Mutating a minibinder against Thermincola adenylate cyclase

The target is adenylate cyclase from Thermincola, possibly a single domain of it.

Target sequence: MRIITSNQDVYKLALYLYELLMNQGLTKAAGMLEEVIEACWATSTEALQNHGQAFAYILQNHAEQLPETVKTAVEEAVKFIDELLNK

Starting binder sequence: SLLDELEEAYERGNVPEALRLIGRKFRNYARRFRAVAAALAEEEEEDEELEEEKERVKEMYLLYMDLPDAVEDGDPEAFRKAAEEIAAL

This is the structural model for those sequences.
């Protein structure tokens, strides 16, 4: 079953992930999502590119601190973004 | 009205003007979400009022994110629906 099937799923995940990281005290990682969430993107391509960069950082540095279902969702989001942007 | 202005900007293909019209409110919702999420992270007990505010702000934020999607997709019905919901705020 796929968790991430739309741009809205990506945006929702970013907000949820920000909440999770703040609750865990992972301020630097949360700060990267804060910048992405607060930016006013001109296009969904620009929004997705920047969301994907933040998600990749979190996977590289904090994957072990994520619940397995959240880690899977973040991995799916990166794949979804890559597929949309590299078509 | 905001709705009229958004529709007019869309019909002209003027994405920067549409984003200018909503940008201040969008950033305000994003900052409010962050502030509420941070406040909830500091609390030891449940705070139903803050949880409800967080969910309301998330909904508003996600409505604004529908506009860039609709513009890039070239979907006038999606744009109009998002603009109507945003204008009702």
């Amino acid at each position: 079953m796929r968790i991430i099937t739309s741009n809205q799923d990506v945006y929702k995940l970013a907000l949820y992930l920000y909440e999770l990281l703040m609750n865990q005290g992972l301020t630097k990682a949360a700060g990267m999502l804060e910048e992405v969430i607060e930016a006013c993107w001109a296009t969904s391509t620009e929004a997705l590119q920047n969301h994907g960069q933040a998600f990749a950082y979190i996977l590289q540095n904090h994957a072990e601190q994520l619940p397995e279902t959240v880690k899977t969702a973040v991995e799916e989001a990166v794949k979804f973004i890559d597929e949309l942007l590299n078509k | 009205s905001l709705l009229d202005e958004l529709e007019e900007a869309y019909e002209r293909g003027n994405v920067p003007e549409a984003l200018r019209l909503i940008g201040r409110k969008f950033r305000n919702y994003a900052r409010r979400f962050r502030a509420v999420a941070a406040a909830l992270a500091e609390e030891e007990e449940e705070d139903e009022e803050l949880e409800e505010e967080k969910e309301r702000v998330k909904e508003m934020y996600l409505l604004y994110m529908d506009l860039p999607d609709a513009v890039e997709d070239g979907d006038p019905e999606a744009f109009r629906k998002a603009a109507e919901e945003i204008a009702a705020l």

Every structure and binding effect described here is computed, and none is measured.

1. Q: Is the p.Ala37Val/p.Pro68Phe mutant predicted to bind worse than the baseline, our best design so far, here the starting binder? A: No, far better, and it becomes the baseline. In binder helix 2, Ala37 touches target Tyr18, while valine also reaches Glu19 and Met22. In helix 3, Pro68 meets target Thr43, while phenylalanine adds Trp41 and Ser44. Both larger nonpolar side chains plausibly bury more surface, but their contributions cannot be separated.

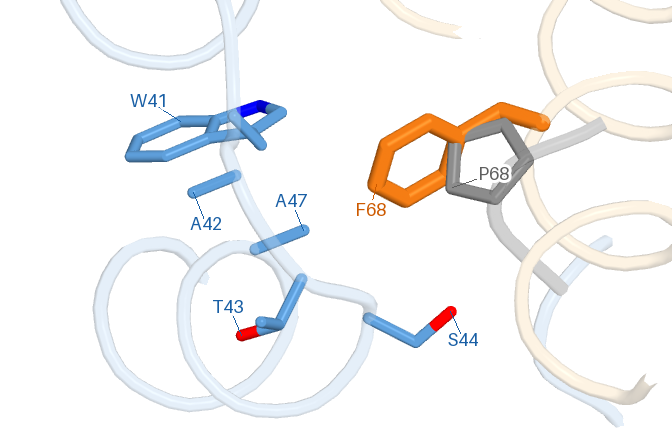
The p.Pro68Phe site beside target Trp41, Thr43 and Ser44, with the old side chain gray, the new one orange and target residues blue. Throughout, dashed lines are the polar contacts of just the one model drawn; the description keeps to bonds found in a majority of the models.

2. Q: Could you tell me whether p.Asp69Gly loses or gains predicted affinity? A: Neither, so the baseline stays. Asp69, in binder helix 3, hydrogen-bonds to target Asn7, Tyr11 and Ser44, whereas glycine only grazes Ser44. Perhaps those bonds barely repay the cost of taking a carboxylate out of water.

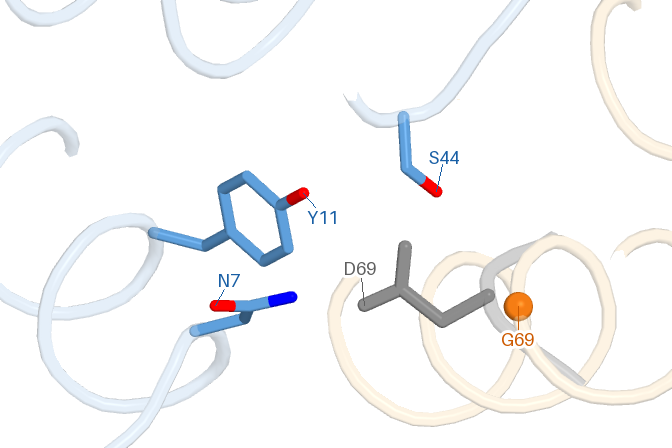
The p.Asp69Gly site with target Asn7, Tyr11 and Ser44.

3. Q: How would binding shift if the binder took on p.Leu19Asp/p.Lys54Glu? A: It would likely weaken greatly, so we keep the baseline. Binder position 19, in helix 2, hardly meets the target with either residue. In helix 3, Lys54 forms a salt bridge with target Glu19, and glutamate puts a like charge there instead. Repulsion is a plausible cause, though Asp19 may also disturb the binder's fold.

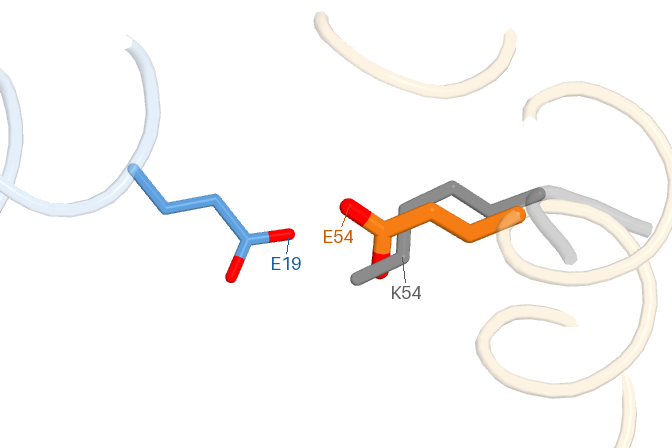
The p.Lys54Glu site near target Glu19, with the old binder laid onto the new pose.

4. Q: Imagine a binder differing from the baseline only by p.Leu62Gln. How would its affinity compare? A: It is predicted to be much lower, and we drop it. Leu62, in binder helix 3, lies against target Gln8, Tyr11, Lys12 and Leu15. Glutamine retains only Lys12, suggesting that a polar amide is a poor filler for this patch.

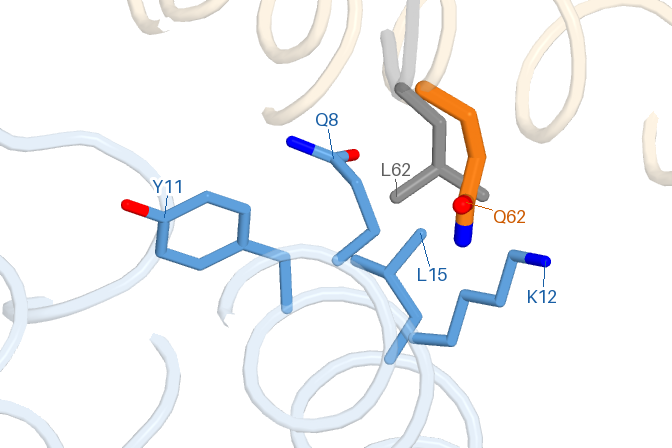
The p.Leu62Gln site with target Gln8, Tyr11, Lys12 and Leu15.

5. Q: Is p.Arg34Ala/p.Glu72Val predicted to bind worse than the baseline? A: No, they are comparable, and the baseline stands. Alanine in binder helix 2 gives up Arg34's salt bridges to target Glu34 and Glu38 but still touches Tyr18. Valine in helix 3 loses Glu72's hydrogen bond to the target Ser44 backbone but keeps Thr43. These polar links seem dispensable, perhaps because water competes for them.

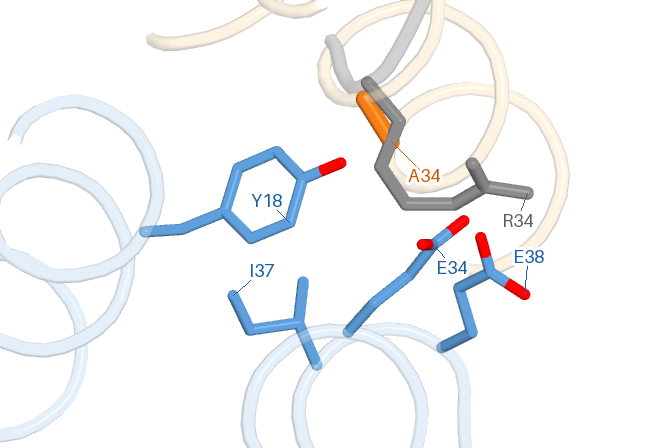
The p.Arg34Ala site with target Tyr18, Glu34 and Glu38.

6. Q: Does p.Ala30Leu/p.Glu72Ile lose or gain affinity in the model? A: It loses a great deal and is set aside. Like alanine, Leu30 in binder helix 2 contacts target Ile37 and Glu38, but neighboring Arg27, Arg31 and Arg34 lose packing against the target. Ile72 keeps only target Thr43, as the tolerated valine did, so crowding at position 30 is the likelier, though unproven, cause.

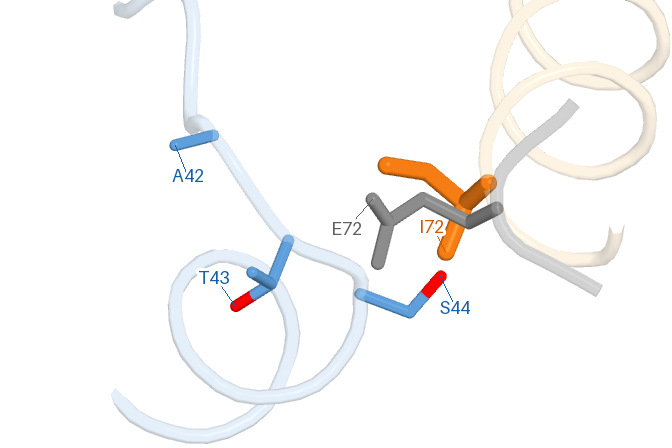
The p.Glu72Ile site with target Ala42, Thr43 and Ser44.

7. Q: How would binding shift with p.Arg31Gln/p.Glu72Arg? A: It would probably not shift, so the baseline remains. Gln31, in binder helix 2, lacks arginine's salt bridge to target Glu38. Arg72 trades a hydrogen bond with the target's Ser44 backbone for one with the Trp41 backbone, and binder Phe68 moves toward target Cys40. Losses and gains may cancel.

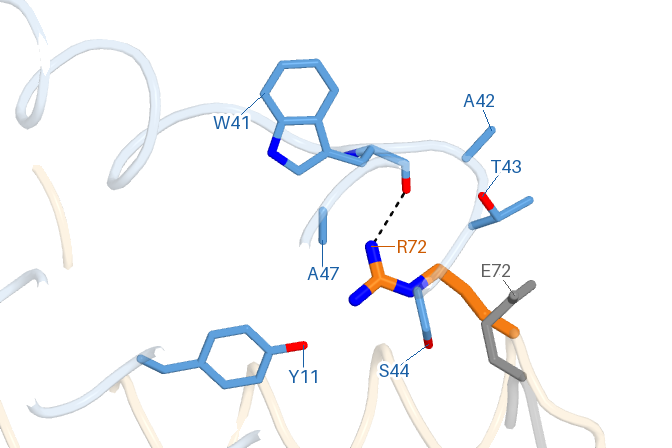
The p.Glu72Arg site with target Trp41, Ala42, Thr43 and Ser44.

8. Q: Imagine the baseline with only p.Ala30Pro. How would its affinity compare? A: We expect it to be far lower, and discard it. Proline still meets target Ile37 and Glu38, but binder Tyr61 loses its hydrogen bond to the Ile37 backbone. Proline lacks a backbone NH and may distort helix 2 where it fits closely against the target.

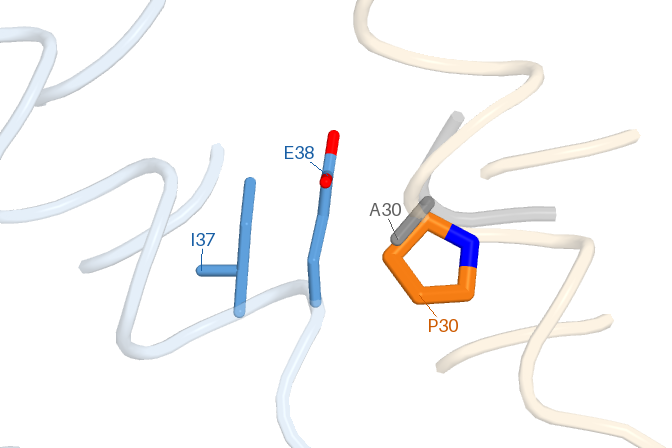
The p.Ala30Pro site with target Ile37 and Glu38.

9. Q: Is p.Phe26Lys predicted to bind worse than the baseline? A: No, much better, and it is the new baseline. Phe26, in binder helix 2, rests on Cys40 and Trp41 in the target's loop. Lysine instead hydrogen-bonds to the backbone of target Ile37 and Ala39, where a helix runs into that loop. Carbonyls left unpaired at a helix end suit a positive amine, which may explain the gain.

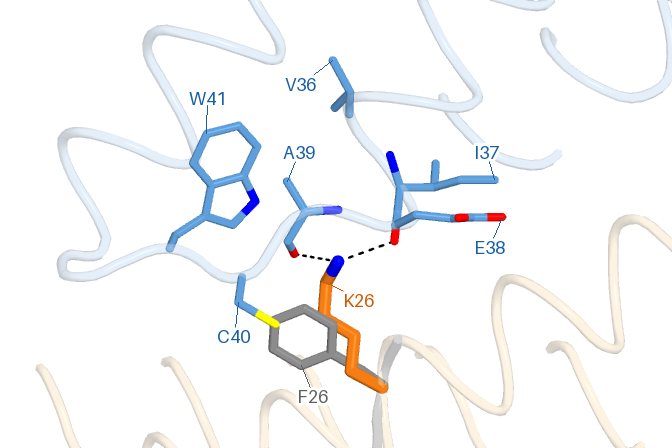
The p.Phe26Lys site with target Ile37, Ala39, Cys40 and Trp41.

10. Q: Can you say whether p.Tyr29Gln loses or gains computed affinity? A: Neither, and we do not adopt it. At this position in binder helix 2, neither tyrosine nor glutamine makes lasting contact with the target, which fits the lack of effect.

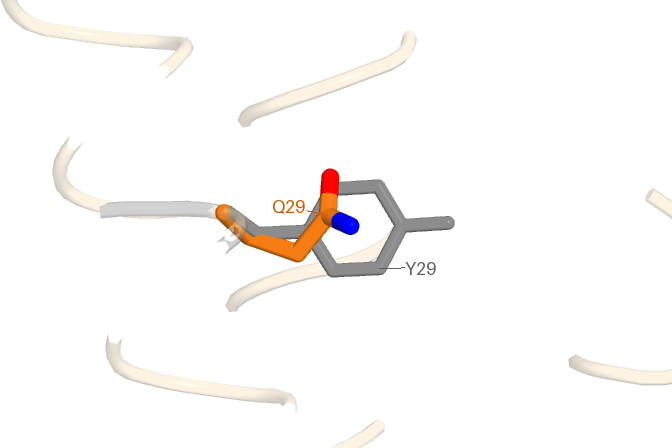
The p.Tyr29Gln site, with no target residue close enough to draw.

11. Q: How would binding shift if the binder took on p.Leu62Met? A: Probably not at all, so leucine stays. Methionine loses target Leu15 but keeps Gln8, Tyr11 and Lys12. Set beside the glutamine mutant, this suggests that the site needs nonpolar bulk more than one exact shape.

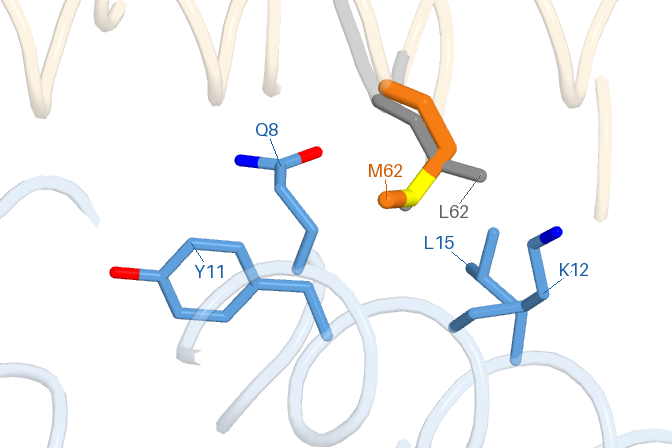
The p.Leu62Met site with target Gln8, Tyr11, Lys12 and Leu15.

12. Q: Picture the baseline with p.Phe68Leu alone. How would its affinity compare? A: It is predicted to be lower, so phenylalanine stays. The binder's ring covers target Trp41, Thr43, Ser44 and Ala47, while leucine only brushes Trp41 and Ser44. Being nonpolar is apparently not enough here without the ring's reach and breadth.

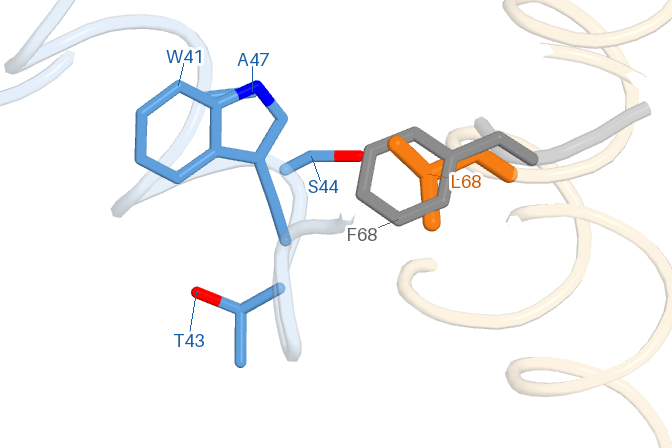
The p.Phe68Leu site with target Trp41, Thr43, Ser44 and Ala47.

13. Q: Is p.Met60Ile/p.Glu72Asn expected to bind worse than the baseline? A: No, about equally, and the baseline holds. Position 60, in binder helix 3, has no stable target contact before or after. Asn72 preserves glutamate's contacts with target Thr43 and Ser44, including the backbone hydrogen bond, so the negative charge appears unnecessary.

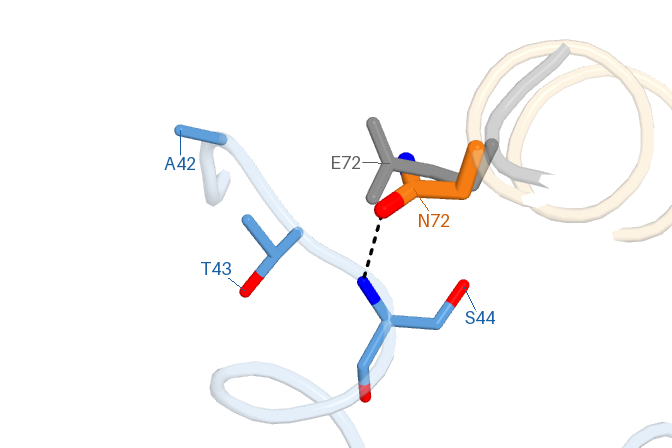
The p.Glu72Asn site with target Ala42, Thr43 and Ser44.

14. Q: Does p.Ala38Glu/p.Glu72Asn lose or gain predicted affinity? A: Neither, and it is not carried forward. Ala38, in binder helix 2, stays clear of the target, and glutamate just skims target Tyr18 and Met22. Asn72 here adds hydrogen bonds to target Ala42 and Ser44, yet extra bonds at this edge bring no evident net benefit.

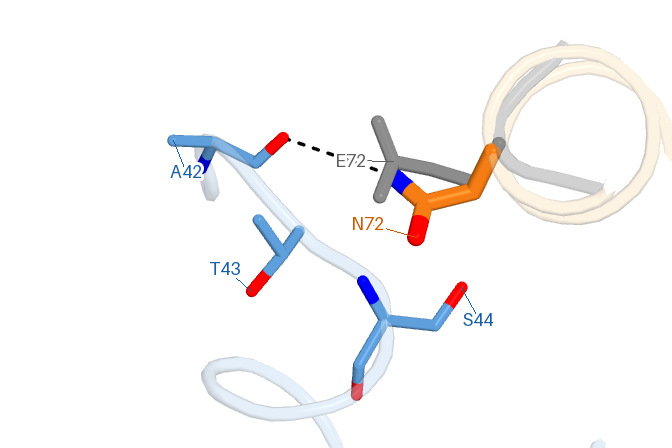
The p.Glu72Asn site in this mutant, with target Ala42, Thr43 and Ser44.

15. Q: How would binding shift with p.Arg27Lys? A: It would probably stay level, so we retain arginine. Arg27, in binder helix 2, leans on target Cys40, while lysine only lightly meets Cys40 and Glu38. The charge is conserved, and the weakened contact seems minor.

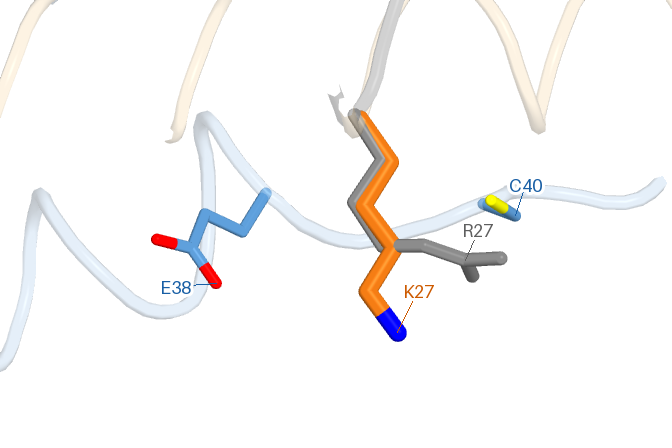
The p.Arg27Lys site with target Glu38 and Cys40.

16. Q: Imagine adding p.Lys54Pro/p.Glu72Leu to the baseline. How would affinity compare? A: The prediction is much lower, and the baseline is kept. Pro54 abandons the salt bridge to target Glu19 and may kink helix 3, although binder Lys58 takes up that pairing. Leu72 touches target Ala42 and Thr43 but loses the Ser44 hydrogen bond. Position 72 has tolerated several residues, so suspicion falls on the proline, though it is not tested alone.

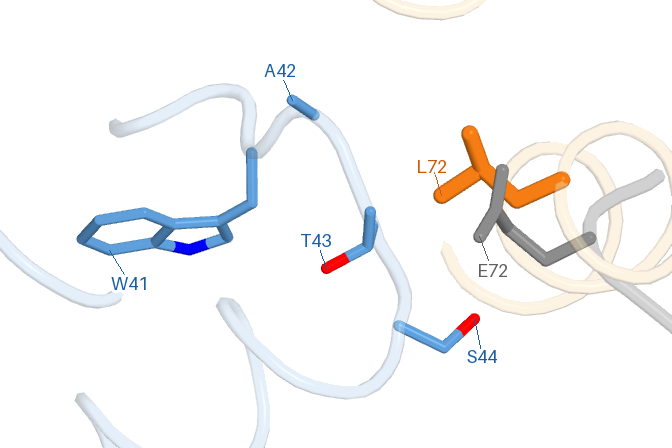
The p.Glu72Leu site with target Ala42, Thr43 and Ser44.

17. Q: Is p.Ala30Gln predicted to bind worse than the baseline? A: Yes, far worse, and we reject it. Glutamine still contacts target Ile37 and Glu38, but binder Arg31 loses its packing on Glu38, and Arg34 its contact with Ile37 and hydrogen bond to Tyr18. Together with the leucine and proline mutants, this suggests a space too tight for anything larger than alanine.

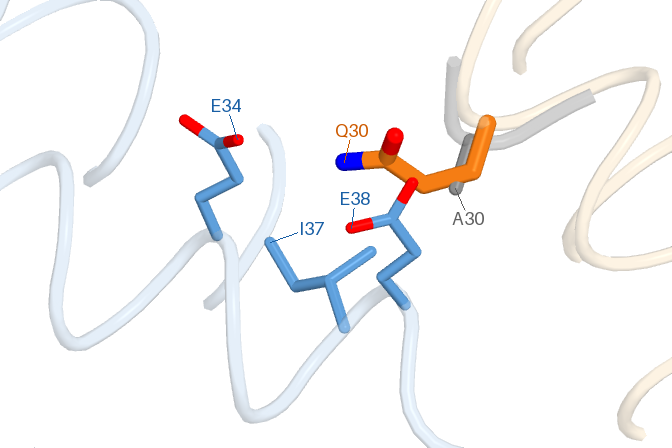
The p.Ala30Gln site with target Glu34, Ile37 and Glu38.

The best design overall is p.Phe26Lys/p.Ala37Val/p.Pro68Phe, predicted to bind far better than the starting binder, with a confidently modelled interface.

Final sequence: SLLDELEEAYERGNVPEALRLIGRKKRNYARRFRAVVAALAEEEEEDEELEEEKERVKEMYLLYMDLFDAVEDGDPEAFRKAAEEIAAL

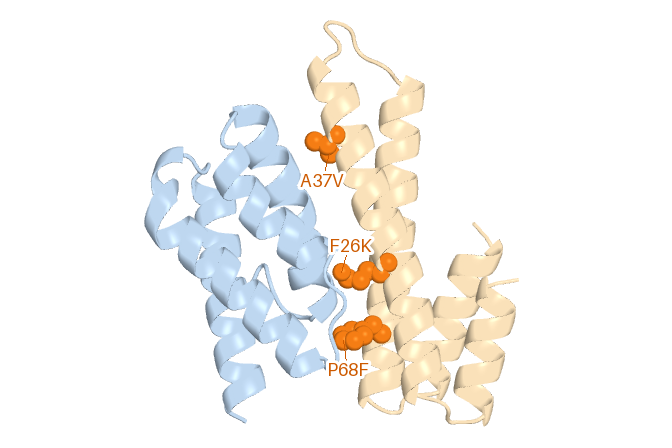
The final complex, with the target pale blue, the binder pale orange and side chains that differ from the start as orange spheres.

What does this target want from binder helices 2 and 3? The predictions favor lysine at 26 for the target's Ile37 and Ala39 backbone, small alanine at 30 against Ile37 and Glu38, leucine or methionine at 62 beside Tyr11 and Lys12, and phenylalanine at 68 by Trp41. With less certainty, since neither is tested alone, they favor valine at 37 against target Tyr18 and lysine at 54 opposite target Glu19. Binder Phe33, Tyr61 and Met65 also line the interface but are never mutated, while the polar contacts of 31, 34, 69 and 72 look replaceable. The predictions argue against a larger residue at 30, glutamine at 62, leucine at 68, proline within these helices and, probably, a negative charge facing target Glu19.